# Tuning a minibinder against an ABM domain-containing protein

The target is an ABM domain-containing protein from Terriglobia.

Target sequence, possibly a single domain of the protein: MSKTHSLLLAAALLGAALTAPAQQPAARQLYVVTYVDVFPNFAADTNKLLVQMASDSRKDPGSVRFEVLRDVERANHFTIVEVWQSKQAYDAHLMLDHTKQFREKIQPYLGSPFDERLYNPMP

Starting binder sequence: KKYTLKELEDIIRYFARKLEELLREYSDPERLERKVEALIDLYVEVLARMGFSLETIIRILRREERKLVRRQDEEKARIVREVFREVERRLRER

All structures and binding outcomes here are computational predictions, and none has been measured.

## 1. What does R to E at position 24 do?

Predicted binding is about the same, so the starting design remains the reference, the best design so far and the basis for each new variant. Position 24, on the binder's first helix, makes no lasting target contact with either side chain, which may explain why reversing its charge matters little.

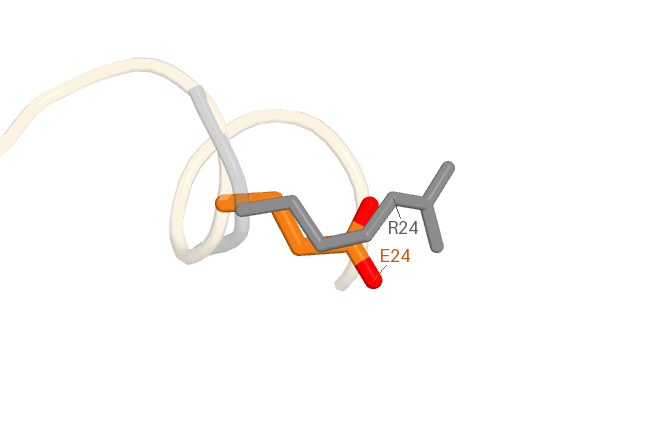
R to E at position 24, with no target residue near enough to draw; close-ups show old side chains in gray, new ones in orange and target residues in blue. Throughout, dashed lines are the polar contacts of just the one model drawn; the description keeps to bonds found in a majority of the models.

## 2. How does Y to R at position 14 fare?

This variant is predicted to bind far more weakly. In the reference, Y14 on the first helix hydrogen-bonds to the target's D37 and N76 and rests against its D37, F39, P40 and G111. Arginine could in principle pair with D37, but it lacks the aromatic ring, and the variant cannot be placed reliably on the target.

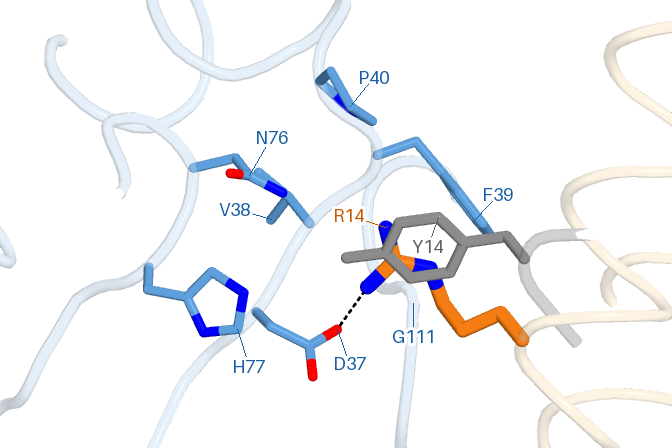
Y to R at position 14, with target residues including D37, F39 and N76.

## 3. What about Y to S at position 14?

Computed binding drops sharply, and no dependable binding position emerges. Serine retains a hydroxyl, but is probably too short to reach the target's D37 and N76 or to cover its F39.

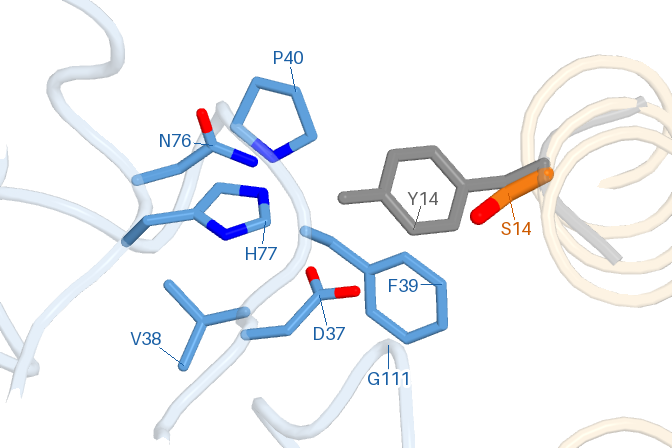
Y to S at position 14, overlaid on the reference pose near target D37, F39 and N76.

## 4. What follows from Y to F at position 14?

The modelled interaction gets much weaker, and the binder's placement becomes uncertain. Phenylalanine keeps the ring and removes only the hydroxyl, suggesting that tyrosine's hydrogen bonds to the target's D37 and N76 matter greatly.

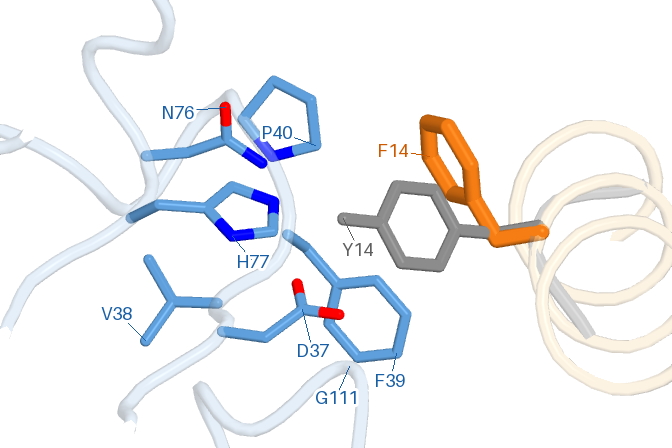
Y to F at position 14, overlaid on the reference pose beside target D37, F39 and N76.

## 5. How does L to I at position 42 compare?

Predicted binding is far weaker, with no trustworthy arrangement of the complex. L42, on the binder's second helix, nestles against the target's L110, G111, S112 and P113. Isoleucine is also hydrophobic but branches closer to the backbone, a shape that may fit this loop poorly.

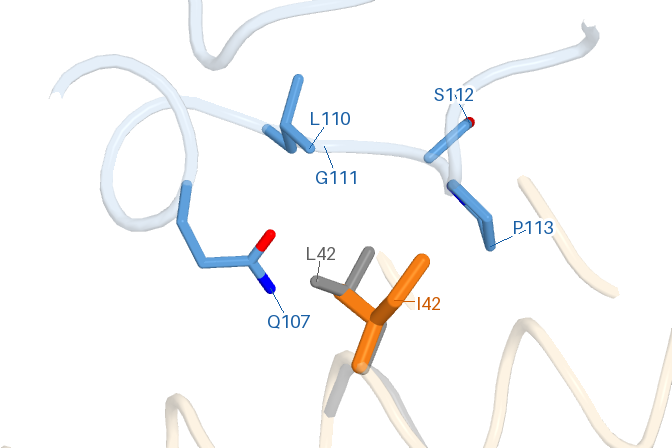
L to I at position 42, overlaid on the reference pose with target Q107 and L110 through P113.

## 6. What happens with Y to K at position 14?

Computed binding falls steeply, and the new contacts cannot be read with confidence. Lysine offers a positive charge to the target's D37, but a flexible chain apparently cannot replace a flat ring lying against the target's F39 and P40.

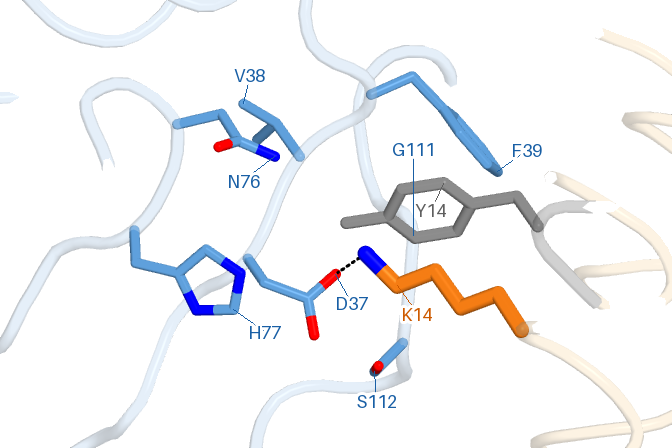
Y to K at position 14, near target D37, F39, N76 and G111.

## 7. Does R to I at position 17 change anything?

The modelled interaction is essentially unchanged, and the substitution is not kept. Neither arginine nor isoleucine steadily engages the target from this spot on the first helix.

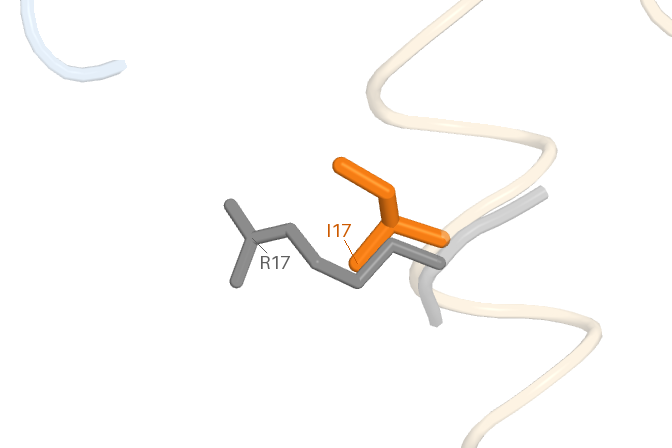
R to I at position 17, with no target residue close enough to show.

## 8. What comes of Y to W at position 14?

The variant is predicted to bind much more weakly and has no reliable docking position. Tryptophan is aromatic and can donate a hydrogen bond, but its bulk and geometry probably cannot reproduce tyrosine's fit with the target's D37 and N76.

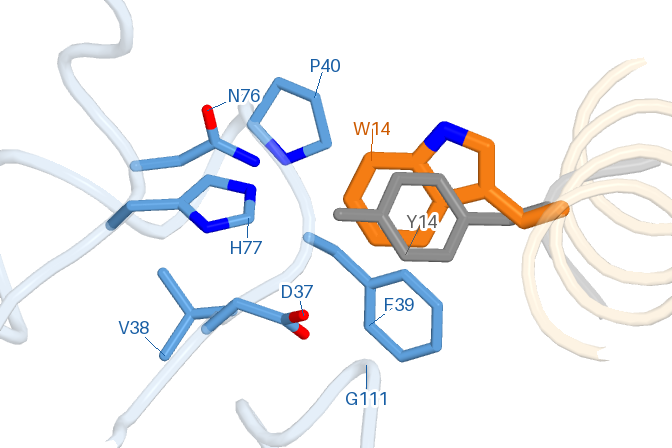
Y to W at position 14, among target D37, F39, P40 and N76.

## 9. What is the effect of Y to T at position 43?

Computed binding goes down sharply, leaving the complex poorly defined. Y43, on the binder's second helix, lies against the target's F39 and G111 and hydrogen-bonds to the G111 backbone. Threonine likely lacks the reach for either role.

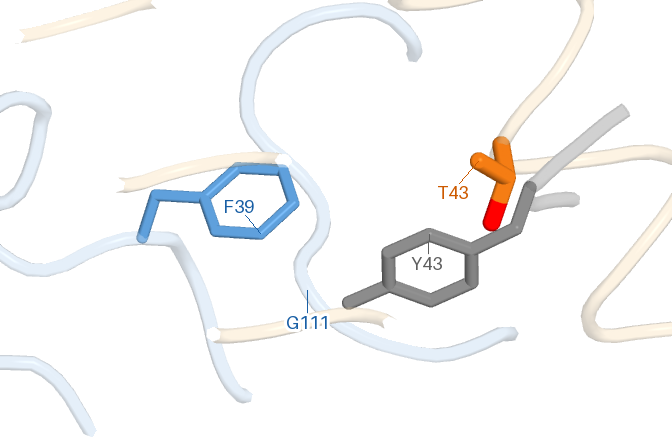
Y to T at position 43, with target F39 and G111.

## 10. Where does L to R at position 39 lead?

Predicted binding stays about level, so the reference stands. The binder's L39, on the second helix, only grazes the target's G111 and P113. Arginine hydrogen-bonds to the G111 backbone and to the target's S112, which it also leans against. These added contacts do not explain the flat result.

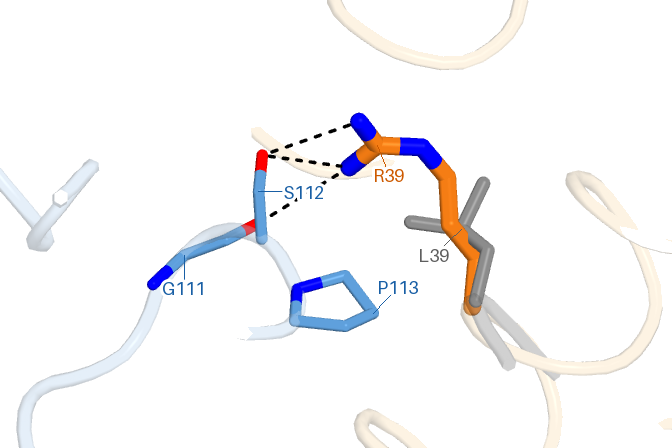
L to R at position 39, with target G111, S112 and P113.

## 11. How does Y to S at position 43 turn out?

The modelled interaction becomes far weaker, with no clear binding mode. Like threonine, serine holds its hydroxyl close to the helix, probably too far from the target's G111, and offers no ring to the target's F39.

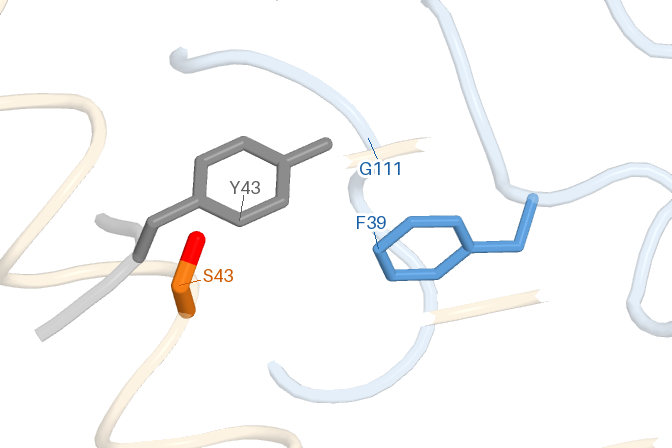
Y to S at position 43, beside target F39 and G111.

## 12. What does Y to F at position 43 do?

This variant is predicted to bind far more weakly, and its position on the target is uncertain. The ring survives, so the likely cause is losing the hydroxyl that bonds to the target's G111 backbone.

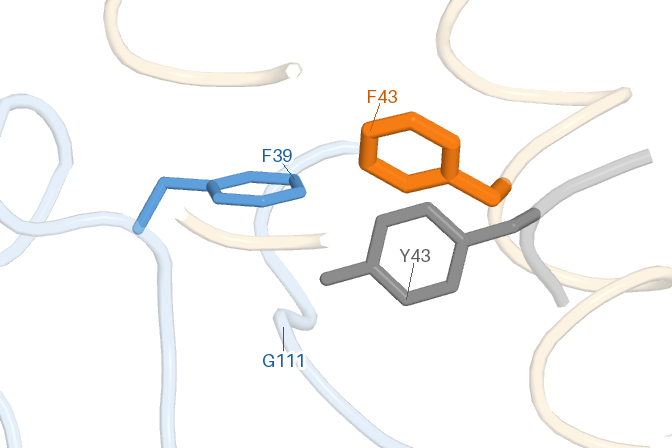
Y to F at position 43, near target F39 and G111.

## 13. What about L to V at position 42?

Computed binding drops a long way, and the binder cannot be docked with confidence. Valine is shorter than leucine and, like isoleucine, branches near the backbone. Both results suggest that the target's loop from L110 to P113 favors leucine's particular shape.

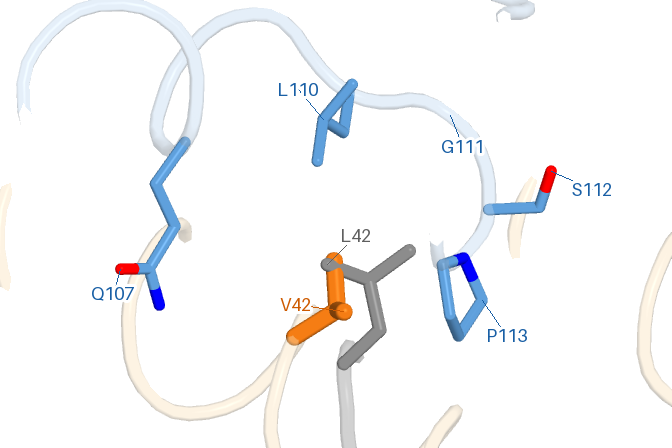
L to V at position 42, with target Q107 and L110 through P113.

## 14. How does Y to A at position 14 fare?

The modelled interaction is much weaker, with no dependable structure for the complex. Alanine removes both the ring that meets the target's F39 and the hydroxyl available to its D37 and N76. Every substitution tried here points to a need for both.

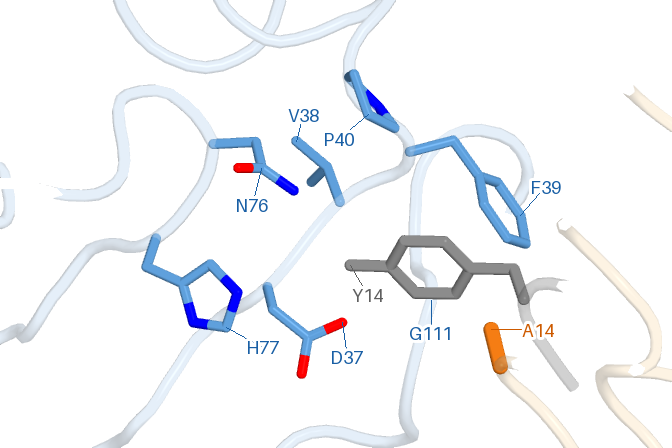
Y to A at position 14, near target D37, F39, P40 and N76.

## 15. What happens with K to H at position 1?

Computed binding holds roughly steady, and the starting design is still the reference. K1, in a loop at the binder's tip, merely brushes the target's F42, while histidine makes no persistent contact. There seems to be little to lose.

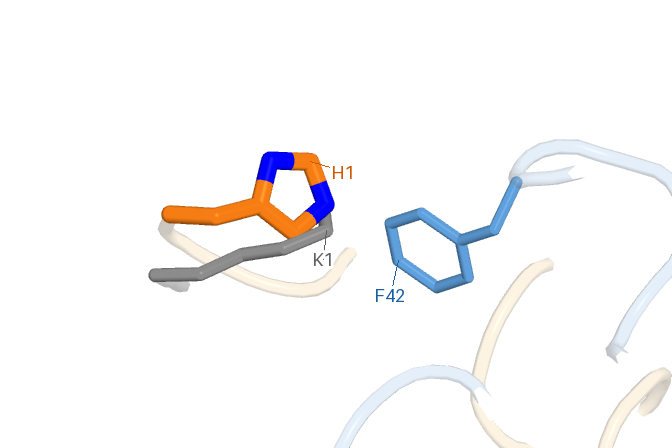
K to H at position 1, with target F42.

## 16. How does L to H at position 39 compare?

The variant is predicted to bind more tightly and becomes the new reference. Where leucine only skims the target's G111 and P113, histidine sits against its S112 and P113 and hydrogen-bonds to S112. Arginine also forms hydrogen bonds here without a clear gain, so the fit of histidine's compact ring may be what counts.

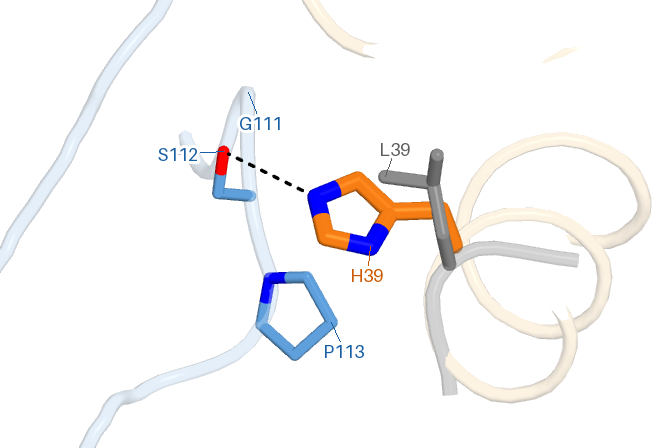
L to H at position 39, with target G111, S112 and P113.

## 17. What is the effect of V to T at position 46?

Computed binding goes up relative to the H39 reference, and the substitution is kept. Valine, on the second helix, rests against the target's F39, whereas threonine only lightly touches its F39, Q107 and P108. Elsewhere, the binder's H39 loses its hydrogen bond to target S112, and its L42 loses contact with target G111.

A polar side chain of similar size might suit the surroundings of Q107, but the contacts do not account for the gain.

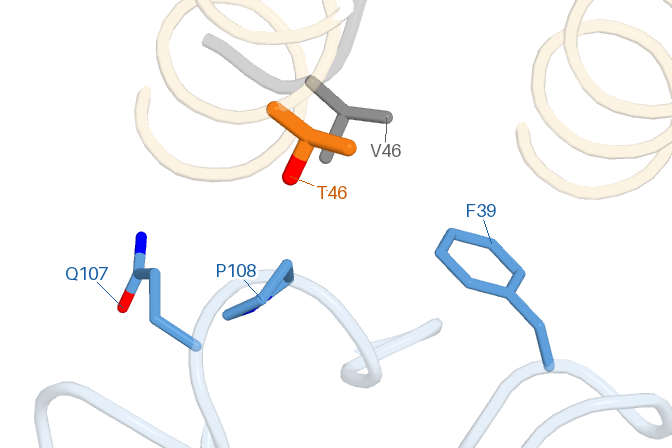
V to T at position 46, with target F39, Q107 and P108.

## What does this target want from a binder?

The best design carries L to H at position 39 and V to T at position 46, and is predicted to bind far more tightly than the starting design, with a confidently modelled interface.

Final binder sequence: KKYTLKELEDIIRYFARKLEELLREYSDPERLERKVEAHIDLYVETLARMGFSLETIIRILRREERKLVRRQDEEKARIVREVFREVERRLRER

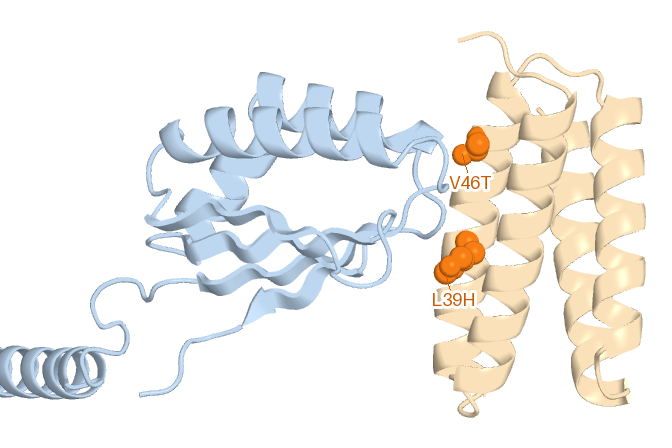
The final complex, with the target in pale blue, the binder in pale orange and the substituted side chains, H39 and T46, as orange spheres.

The predictions favor a core of two tyrosines and a leucine. The binder's Y14 and Y43 both meet the target's F39 and G111, with Y14 hydrogen-bonding to target D37 and N76, and Y43 to the G111 backbone. Each appears to need its hydroxyl held out on a ring. The binder's L42 fits against the target's L110, S112 and P113.

Around that core, the predictions favor histidine at position 39, against target S112 and P113, and small, polar threonine at position 46. The final model also pairs binder K18 with target D37 in a salt bridge, and sets binder I11, A38 and E45 against target F39, P113 and Q107 respectively, though no variant tests these positions. Binder K1 now rests against target F42, but the substitutions tried at positions 1, 17 and 24 make little computed difference.

The predictions argue against replacing Y14, L42 or Y43, even with close relatives: phenylalanine for either tyrosine, or isoleucine or valine for the leucine, greatly weakens modelled binding.